# A minibinder for maleylacetate reductase, side chain by side chain

The starting design is a 67-residue helical minibinder that lays its second helix against maleylacetate reductase from Streptomyces. The preceding loop and the third helix also reach the target. Every structure and effect described here is a prediction, with no binding measurements behind it.

Target: MEVHVSTATRFIHQSHASRIVFGRGRRHEAAQELRTLGVRAPLCVSSPGSAAAVAGVAASLADGALAPAATSDRARMHVPEHLVDEHVRTVEESGADSLVAVGGGSAIGLAKAVALRTGLPIVCLPTTYSGSEMTDVWGITKGGEKRTGRDARVVARVVVYDSELTDSLPRSVSGLSGLNAVAHAVEAVYAPDTSPLVAVTAGEAIAVMTRALRGLDGGWNDRDRDEALYAAWLCGICLDSTTMGLHHRLCHLLGGRFDAPHAATHALVLPFVLRHQEPWLPAAHRELMARSADGGDLCTELLRLARAFGAPSGLRQLGVGFDDLAPIARRLAQGSPPGISPNDEESLLALLRALHEGSLAPPVDSVGDRRVPR

Starting binder: MEELIKEFLKLHKNQDKFEDEDDLIKFRRKYDEVAAELEGRGIDIEALLNAYEEAGDDFDVEAYLNQ

The predicted pose of the binder on its target:
Amino acid sequence: MEVHVSTATRFIHQSHASRIVFGRGRRHEAAQELRTLGVRAPLCVSSPGSAAAVAGVAASLADGALAPAATSDRARMHVPEHLVDEHVRTVEESGADSLVAVGGGSAIGLAKAVALRTGLPIVCLPTTYSGSEMTDVWGITKGGEKRTGRDARVVARVVVYDSELTDSLPRSVSGLSGLNAVAHAVEAVYAPDTSPLVAVTAGEAIAVMTRALRGLDGGWNDRDRDEALYAAWLCGICLDSTTMGLHHRLCHLLGGRFDAPHAATHALVLPFVLRHQEPWLPAAHRELMARSADGGDLCTELLRLARAFGAPSGLRQLGVGFDDLAPIARRLAQGSPPGISPNDEESLLALLRALHEGSLAPPVDSVGDRRVPR
Amino acid sequence: MEELIKEFLKLHKNQDKFEDEDDLIKFRRKYDEVAAELEGRGIDIEALLNAYEEAGDDFDVEAYLNQ
């Protein structure tokens, strides 16, 4: 008997229209994609660390008779407003009629912020697994404060996924970024605003990414890089389609209060939050998660992967004391529930204690299947 | 060998302190290089990190290498 995710009878789903071009070497088709959009002179942007990648894309565009109006490698994290202003001026001065972002969150975020002001179409060539290229979310930092929003103008018209652009990522960055992408898919499974399409998409994303990450220590071949980037695309759809929940809320609190490292903290927290949500998942979603793990325990596998990529063994190693846990639980319990599990202080404290020690609770499948009288 | 392990543990202790993605990538490139060097010399990185985190500030690299 097959379990069908569409047993859900009430949901809302919203999609964005983006053209996806996927394949190694396909970055050289960017000129044709721009031509199809009716544009001729892009402003190409990257961060300083991706200067060689954006230069290569710019050269490829010029070879296709679409020489960039300008190229910038000055994108920065958090998208400072002064850089947005500078690049809007560059658009005006150069006559750029489109934006080409080559990079991760910094480059894509800058392109989005410029598009918000100029209305120019965006083409993204991602070099990381961030998923920012799939969302209508923008953010701009002014005076130390980050403003965010959603706007149709920042949706990429075309995304070109060429896994050759990820070849230079350090192994541990590939690992931690891949786990962060999985976190987006995992949160989509338990999000109150999920849908059957999102749940199926998340299941595929988790299965493909965890398989790729399992083999990362042995070195990735071209197919592995393609599979990881394919899964990252699906994780980006999940990120766009649902509200991020308990995982991201907890990581935000830890980062803000304890100056905890971002990537390693996200990798450590993910398996524990998933274990916390598992007893409350609908049967169809529980089966999706089990298939994603090839019959094994996904939370145990995610924790093993996190440790392999250098995550600490528990919150204690991040400077979080035992006496800090109750205040964190209390803070998390405030506001709207960020998932499907109980959001009371006692339940959250149990999660935090497991996370503090770095000891996963036993799998819920054998405990949670029994119908219990209420 | 001892100095290489000390370098790796220092990198591990200070991991992900960078907010900028380019700085993080640069840091992680060095992290992975040192880890690969240790693995090439027969060190089990996961076992090393488990022992280090269990011992904390009392971790003795020389003793670890001699067991």
């Amino acid at each position: 008997m097959e379990v069908h995710v569409s047993t859900a009878t009430r949901f809302i789903h919203q999609s964005h229209a983006s053209r996806i071009v996927f394949g190694r070497g396909r970055r050289h088709e960017a000129a044709q994609e721009l031509r199809t959009l009716g544009v001729r002179a892009p402003l190409c942007v990257s961060s300083p660390g991706s200067a060689a990648a954006v230069a290569g894309v710019a050269a490829s565009l010029a070879d296709g008779a679409l020489a960039p109006a300008a190229t910038s490698d000055r994108a920065r994290m958090h998208v400072p407003e002064h850089l947005v202003d500078e690049h809007v001026r560059t658009v005006e001065e150069s006559g750029a009629d489109s934006l080409v972002a080559v990079g991760g969150g910094s480059a894509i975020g800058l392109a989005k912020a410029v598009a918000l002001r100029t209305g120019l179409p965006i083409v993204c060539l991602p070099t990381t697994y961030s998923g920012s290229e799939m969302t209508d979310v923008w953010g701009i930092t002014k005076g130390g404060e980050k403003r965010t929003g959603r706007d149709a103008r920042v949706v990429a018209r075309v995304v070109v996924y060429d896994s050759e652009l990820t070849d230079s990522l350090p192994r541990s960055v590939s690992g931690l970024s891949g786990l962060n992408a999985v976190a987006h898919a995992v949160e989509a499974v338990y999000a109150p605003d999920t849908s059957p399409l999102v749940a199926v998409t998340a299941g595929e994303a988790i299965a493909v990414m965890t398989r790729a990450l399992r083999g990362l220590d042995g070195g990735w071949n071209d197919r592995d890089r393609d599979e990881a980037l394919y899964a990252a695309w699906l994780c980006g759809i999940c990120l766009d389609s649902t509200t991020m929940g308990l995982h991201h809320r907890l990581c935000h609190l830890l980062g803000g209060r304890f100056d905890a490292p971002h990537a390693a903290t996200h990798a450590l927290v993910l398996p524990f939050v998933l274990r916390h949500q598992e007893p409350w998942l609908p049967a169809a979603h529980r089966e999706l998660m089990a298939r994603s793990a090839d019959g094994g325990d996904l939370c145990t596998e995610l924790l093993r992967l996190a440790r392999a990529f250098g995550a600490p063994s528990g919150l204690r190693q991040l400077g979080v004391g035992f006496d800090d846990l109750a205040p964190i639980a209390r803070r998390l319990a405030q506001g709207s529930p960020p998932g499907i599990s109980p959001n009371d202080e006692e339940s959250l404290l149990a999660l935090l204690r497991a996370l503090h020690e770095g000891s996963l609770a036993p799998p819920v499948d054998s405990v949670g299947d029994r119908r219990v009288p209420r | 060998m001892e100095e290489l392990i000390k370098e790796f543990l220092k990198l591990h202790k200070n991991q992900d302190k960078f907010e900028d993605e380019d700085d993080l990538i640069k840091f992680r490139r060095k992290y992975d290089e040192v880890a690969a060097e240790l693995e090439g010399r027969g060190i089990d990185i996961e076992a090393l990190l488990n022992a280090y985190e269990e011992a904390g500030d009392d971790f003795d690299v020389e003793a670890y290498l001699n067991q």

Helix 2 runs from target S47 and S106 to the target stretch from S168 to V173. The loop meets target M77, A264 and G310, while helix 3 reaches target R307, S313 and Q317. Each mutant is built from the best binder so far, called the parent, and compared with it.

## Helix 2 and its flanks

The first mutant combines Q15Y, R28Y and A36M. In the loop, Q15 hydrogen-bonds to the backbone of target G310. On helix 2, R28 lies against target P170 and V173 and bonds to the F309 backbone, while A36 has no stable contact.

It is superior by the score and becomes the parent. Y15 rests on target L176, A264 and G310 and bonds to the F309 backbone, Y28 covers target P170, S172, V173 and L176, and M36 stays unengaged. Aromatic rings plausibly suit this largely nonpolar patch, though no single mutation can take the credit.

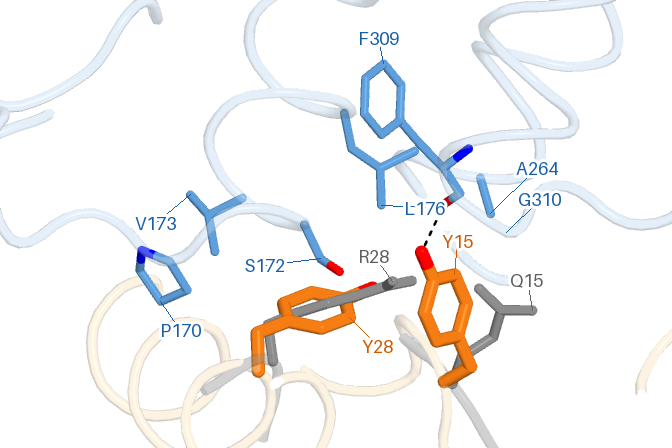
Q15Y and R28Y, with old side chains gray, new ones orange, and target residues including P170, V173, L176 and G310 blue. The close-ups each come from a single predicted structure, whose polar contacts are dashed; the description keeps to bonds found in a majority of the models.

Next come N50D and E53L on helix 3. N50 hydrogen-bonds to target R307, while E53 forms a salt bridge with that arginine and bonds to target S313. The pair is inferior by the score. D50 only brushes target S313, and L53 target Q317, so the lost polar bonds are the likely cost.

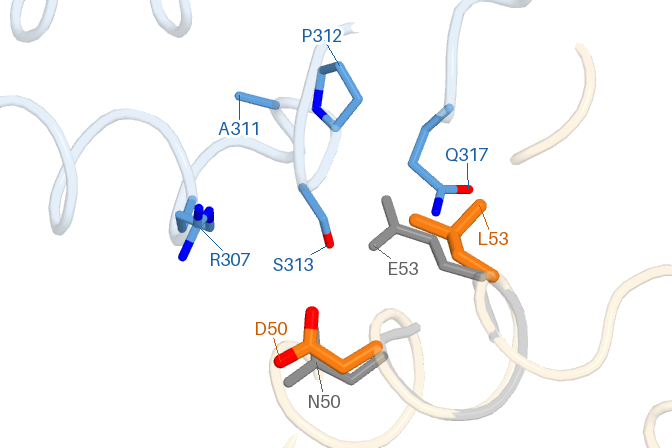
N50D and E53L beside target R307, S313 and Q317.

L24E, I25T and R29V alter helix 2. L24 grazes target V173, both I25 and R29 lean on target P170, and R29 also bonds to the backbone of target S168. By the score, this mutant is far inferior. It has no reliable placement, perhaps because shorter side chains leave the proline uncovered and valine cannot replace arginine's hydrogen bond.

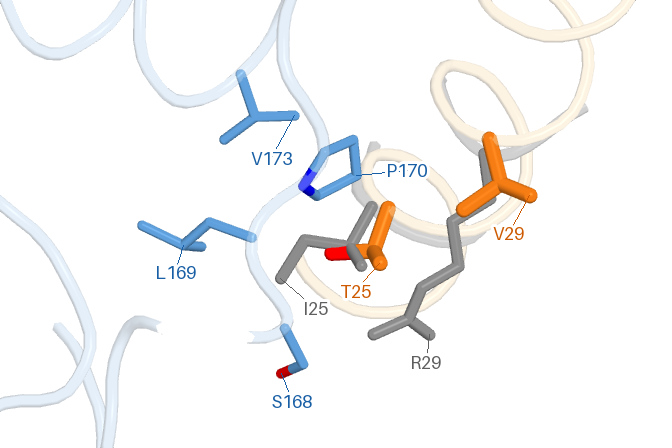
I25T and R29V with target S168, P170 and V173.

## The loop and its neighbors

D16S, E21D and R29E change three residues that hydrogen-bond to the target backbone: D16 at H262 through A264, E21 at G105 and S106, and R29 at S168. The result is far inferior by the score, with no dependable pose. Glutamate cannot donate a hydrogen bond as arginine does, and the shorter D21 may fall short, but the effects cannot be separated.

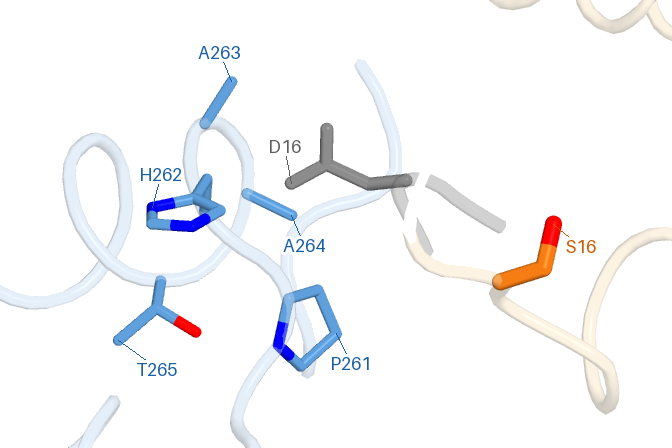
D16S near target P261 to T265, with the mutant laid onto the parent's pose.

Another mutant pairs H12Y with E19K. H12, on helix 1, skims target G310, while loop residue E19 sits against target M77 and bonds to H78. It proves far inferior by the score and cannot be placed with confidence. Either the charge reversal or the larger ring could be responsible.

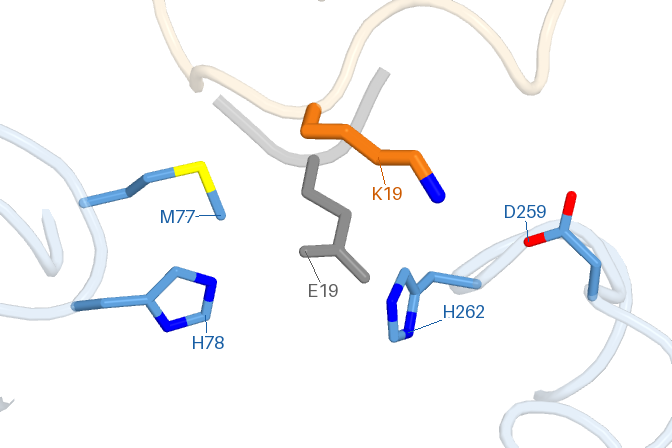
E19K near target M77 and H78, overlaid on the parent's pose.

D16S now appears with E46Q. D16 nestles against target P261 through A264, whereas E46 on helix 3 has no lasting contact. This combination is superior by the score and is carried forward. S16 only grazes target P261 and Y15 loses several contacts, but Q46 settles against target R307 and D32 gains packing against target R171. The contacts do not clearly explain the gain, though D16's bonds appear dispensable.

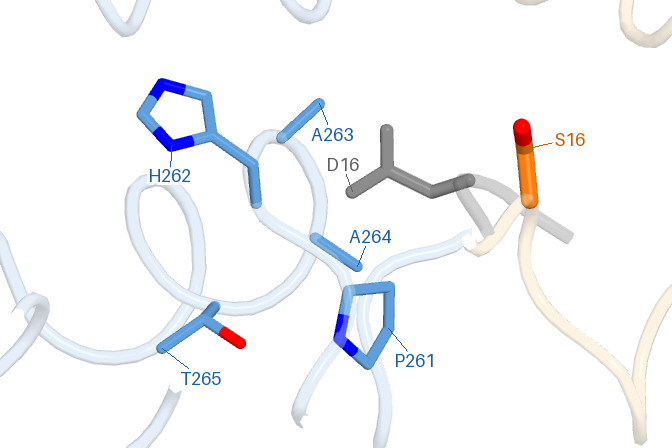
D16S alongside target P261, H262, A263 and A264.

## Around target V173 and G310

Y28W enlarges the ring lying on target S172, V173 and L176, while Q46N shortens the side chain touching target R307. The mutant comes out far inferior by the score. W28 keeps those contacts and adds target P170, but N46 disengages and I25 loses target L169. The bulkier ring may disturb nearby packing, or the shorter amide may be the problem.

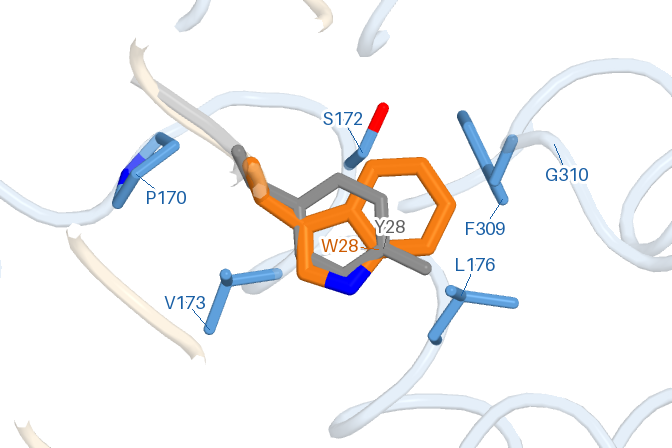
Y28W among target P170, S172, V173 and L176.

Y15Q and L24E follow. Y15 now lies against target P261, A264, P312 and L318, and L24 has only a glancing contact with target V173. Superior by the score, this mutant takes over as parent. Q15 bonds to the backbone of target G310, and E24 remains peripheral. Elsewhere, E19 loses target M77 and H78, while K17 gains backbone hydrogen bonds with target G255 and D259. A reseated loop may explain the improvement.

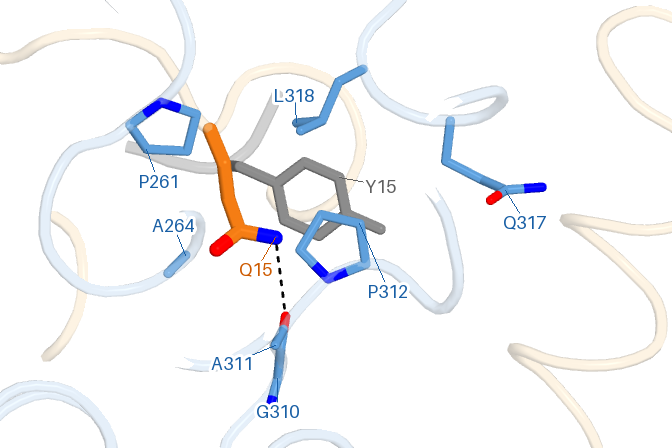
Y15Q with target P261, A264, G310 and P312.

K17R, Y28R and D32E are tried together. K17 holds target G255 and D259, Y28 covers target V173 and L176, and D32 hydrogen-bonds to target R171 and S172. The trio is far inferior by the score. R17 and E32 preserve their predecessors' bonds, but R28 loses target S172 and L176. That fits a preference for tyrosine, although the other two mutations may contribute.

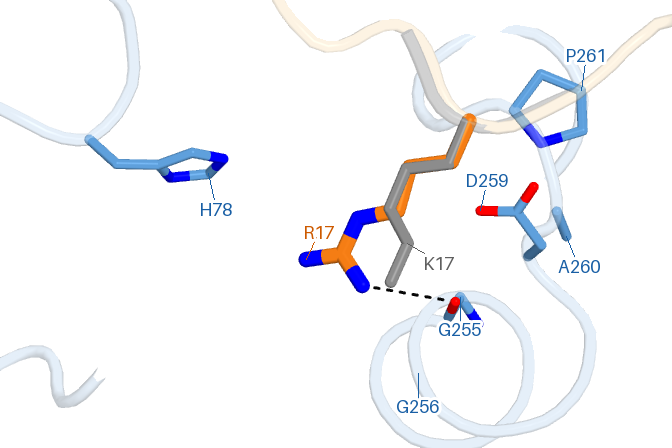
K17R beside target G255, D259 and P261.

Q15Y and S16A replace the glutamine bonded to target G310 and the serine that skims target D259 to P261. By the score, the result is inferior. Y15 keeps the bond and adds packing against target P261, P312 and L318, while A16 stays marginal. The contacts offer no clear cause, and a larger footprint evidently guarantees nothing.

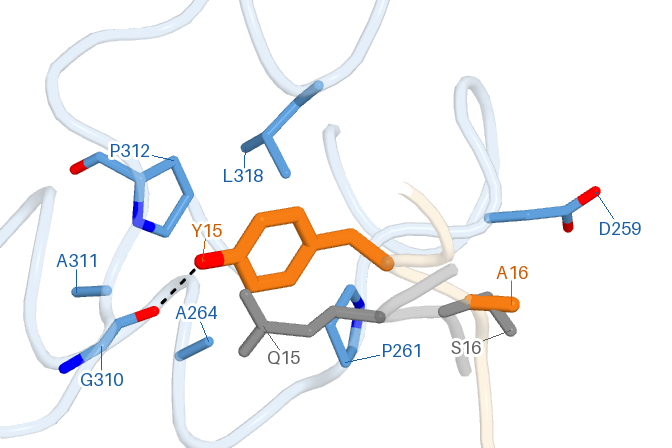
Q15Y and S16A near target D259, P261, G310 and P312.

## Polar contacts along the loop and helix 2

F18I, D32H and Q46L span the interface. F18 rests on target P261, D32 bonds to target R171 and S172, and Q46 now only brushes target R307 and A308. This set is far inferior by the score and yields no trustworthy pose. Aspartate is well suited to accepting backbone hydrogen bonds at the start of a target helix, so losing D32 is one plausible cause.

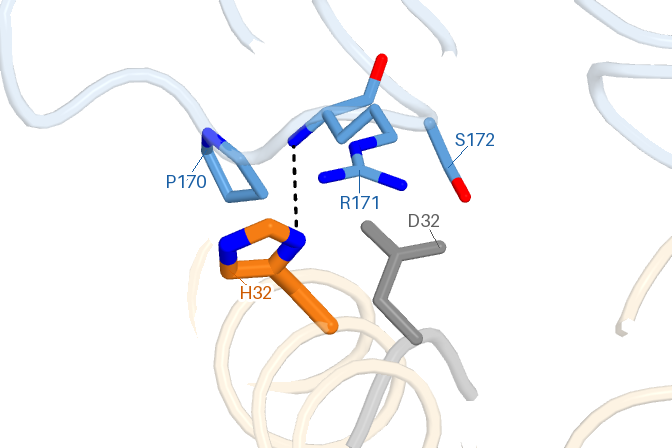
D32H facing target P170, R171 and S172.

Within the loop, S16F accompanies D20N. S16 lightly touches target D259 to P261, while D20 makes a salt bridge with target R76 and bonds to the M77 backbone. The mutant ranks as far inferior by the score. N20 loses both interactions, F16 hardly engages, and K17 gives up its backbone bonds. Lost charge, added bulk or both may unsettle the loop.

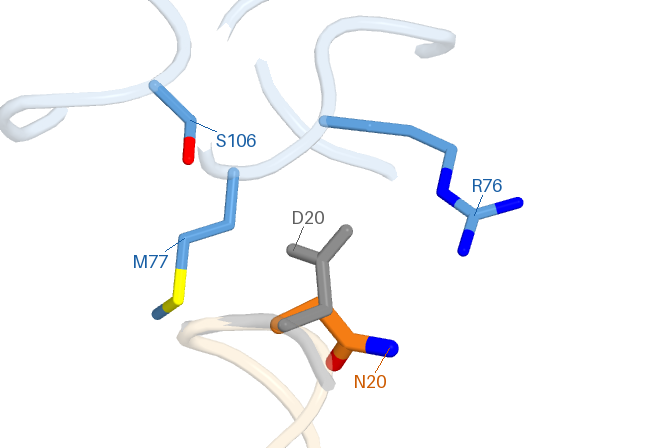
D20N next to target R76, M77 and S106.

K17D and D22E change the lysine bonded to target G255 and D259 and the aspartate bonded to target S47 and G49. Together they are inferior by the score. Both positions lose their hydrogen bonds, although helix 3 gains contacts with target R307. D17 may be repelled by target D259, and E22 may be too long for the original bonding geometry.

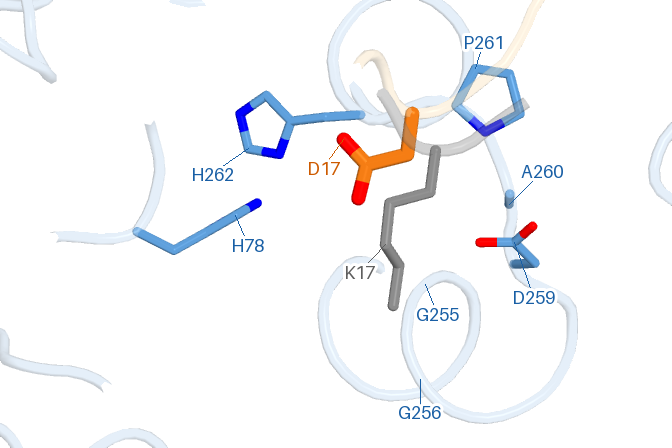
K17D near target G255, D259 and H262.

H12Y, E24H and Y31S come next. H12 grazes target G310 to P312, E24 skims target V173 and A263, and Y31 lies on target G310. This mutant is far inferior by the score. The binder shifts, bringing Y12 against target S168, leaving S31 without a partner and breaking K17's bonds. Removing one ring and enlarging another may favor a poorer seating.

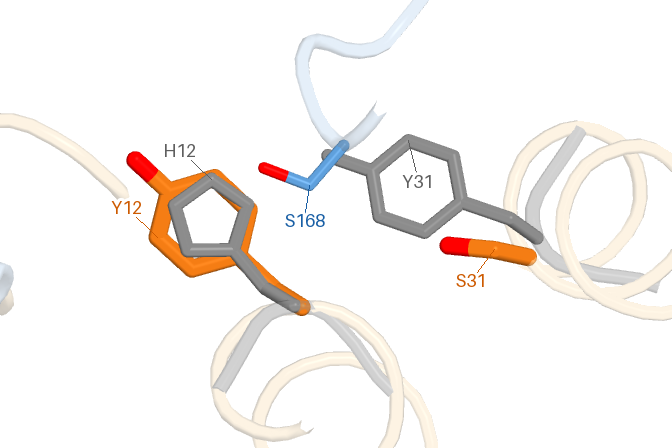
H12Y and Y31S with target S168, the parent laid onto the mutant's pose.

S16A, E21D and Q46S each trim a side chain. E21 fits against target M77, G105 and S106, bonding to the backbone of the latter two, while S16 and Q46 make only light contact. The trimmed binder is inferior by the score. D21 still bonds to the side chain of target S106 but misses the backbone, and S46 disengages. Glutamate's reach probably matters, though S16A also appeared in an earlier inferior mutant.

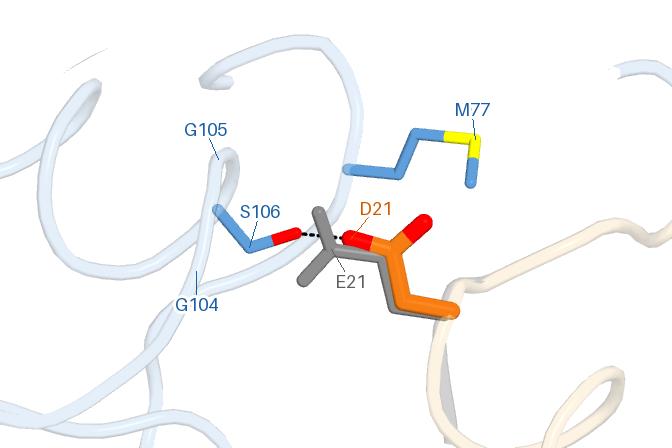
E21D against target M77, G105 and S106.

F18Q and D32K replace the ring on target P261 and the carboxylate bonded to target R171 and S172. By the score the pair is far inferior, and its placement is uncertain. Lysine's side chain cannot accept those hydrogen bonds and glutamine offers proline no aromatic face, so either could account for the drop.

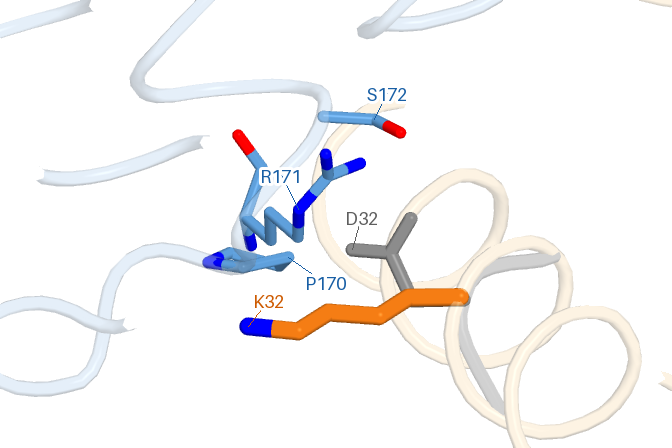
D32K by target P170, R171 and S172, superimposed on the parent's pose.

## The whole interface

The best design is the parent that emerges from Y15Q and L24E. It differs from the start by D16S, L24E, R28Y, A36M and E46Q, is far superior to it by the score, and has a confidently predicted interface.

Final binder: MEELIKEFLKLHKNQSKFEDEDDEIKFYRKYDEVAMELEGRGIDIQALLNAYEEAGDDFDVEAYLNQ

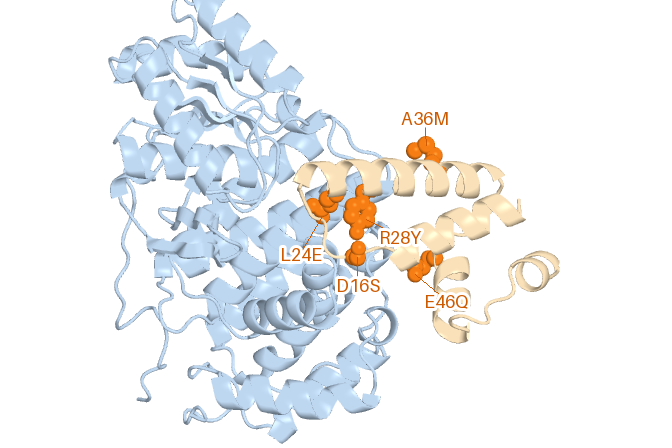
The final complex, with the target pale blue, the binder pale orange and side chains that differ from the start as orange spheres.

Because the mutations come in groups, preferences at single positions are inferences. On helix 2, the predictions favor I25 and R29 over target P170, a tyrosine at 28 against target V173 and L176, and Y31 on target G310. Around that packing they favor acids of particular lengths: E21 for target G105 and S106, D22 for target S47 and G49, and D32 for target R171 and S172.

In the loop, the favored pattern is Q15 bonding to target G310, a small serine at 16, K17 beside target D259, aromatic F18 on target P261 and acidic D20 paired with target R76. On helix 3, it is a polar E53 reaching target S313. The predictions disfavor mutants that reverse the charge at binder positions 17, 19, 29 or 32, strip the rings from 18 or 31, put tyrosine at 12, or exchange Y28 for arginine or tryptophan.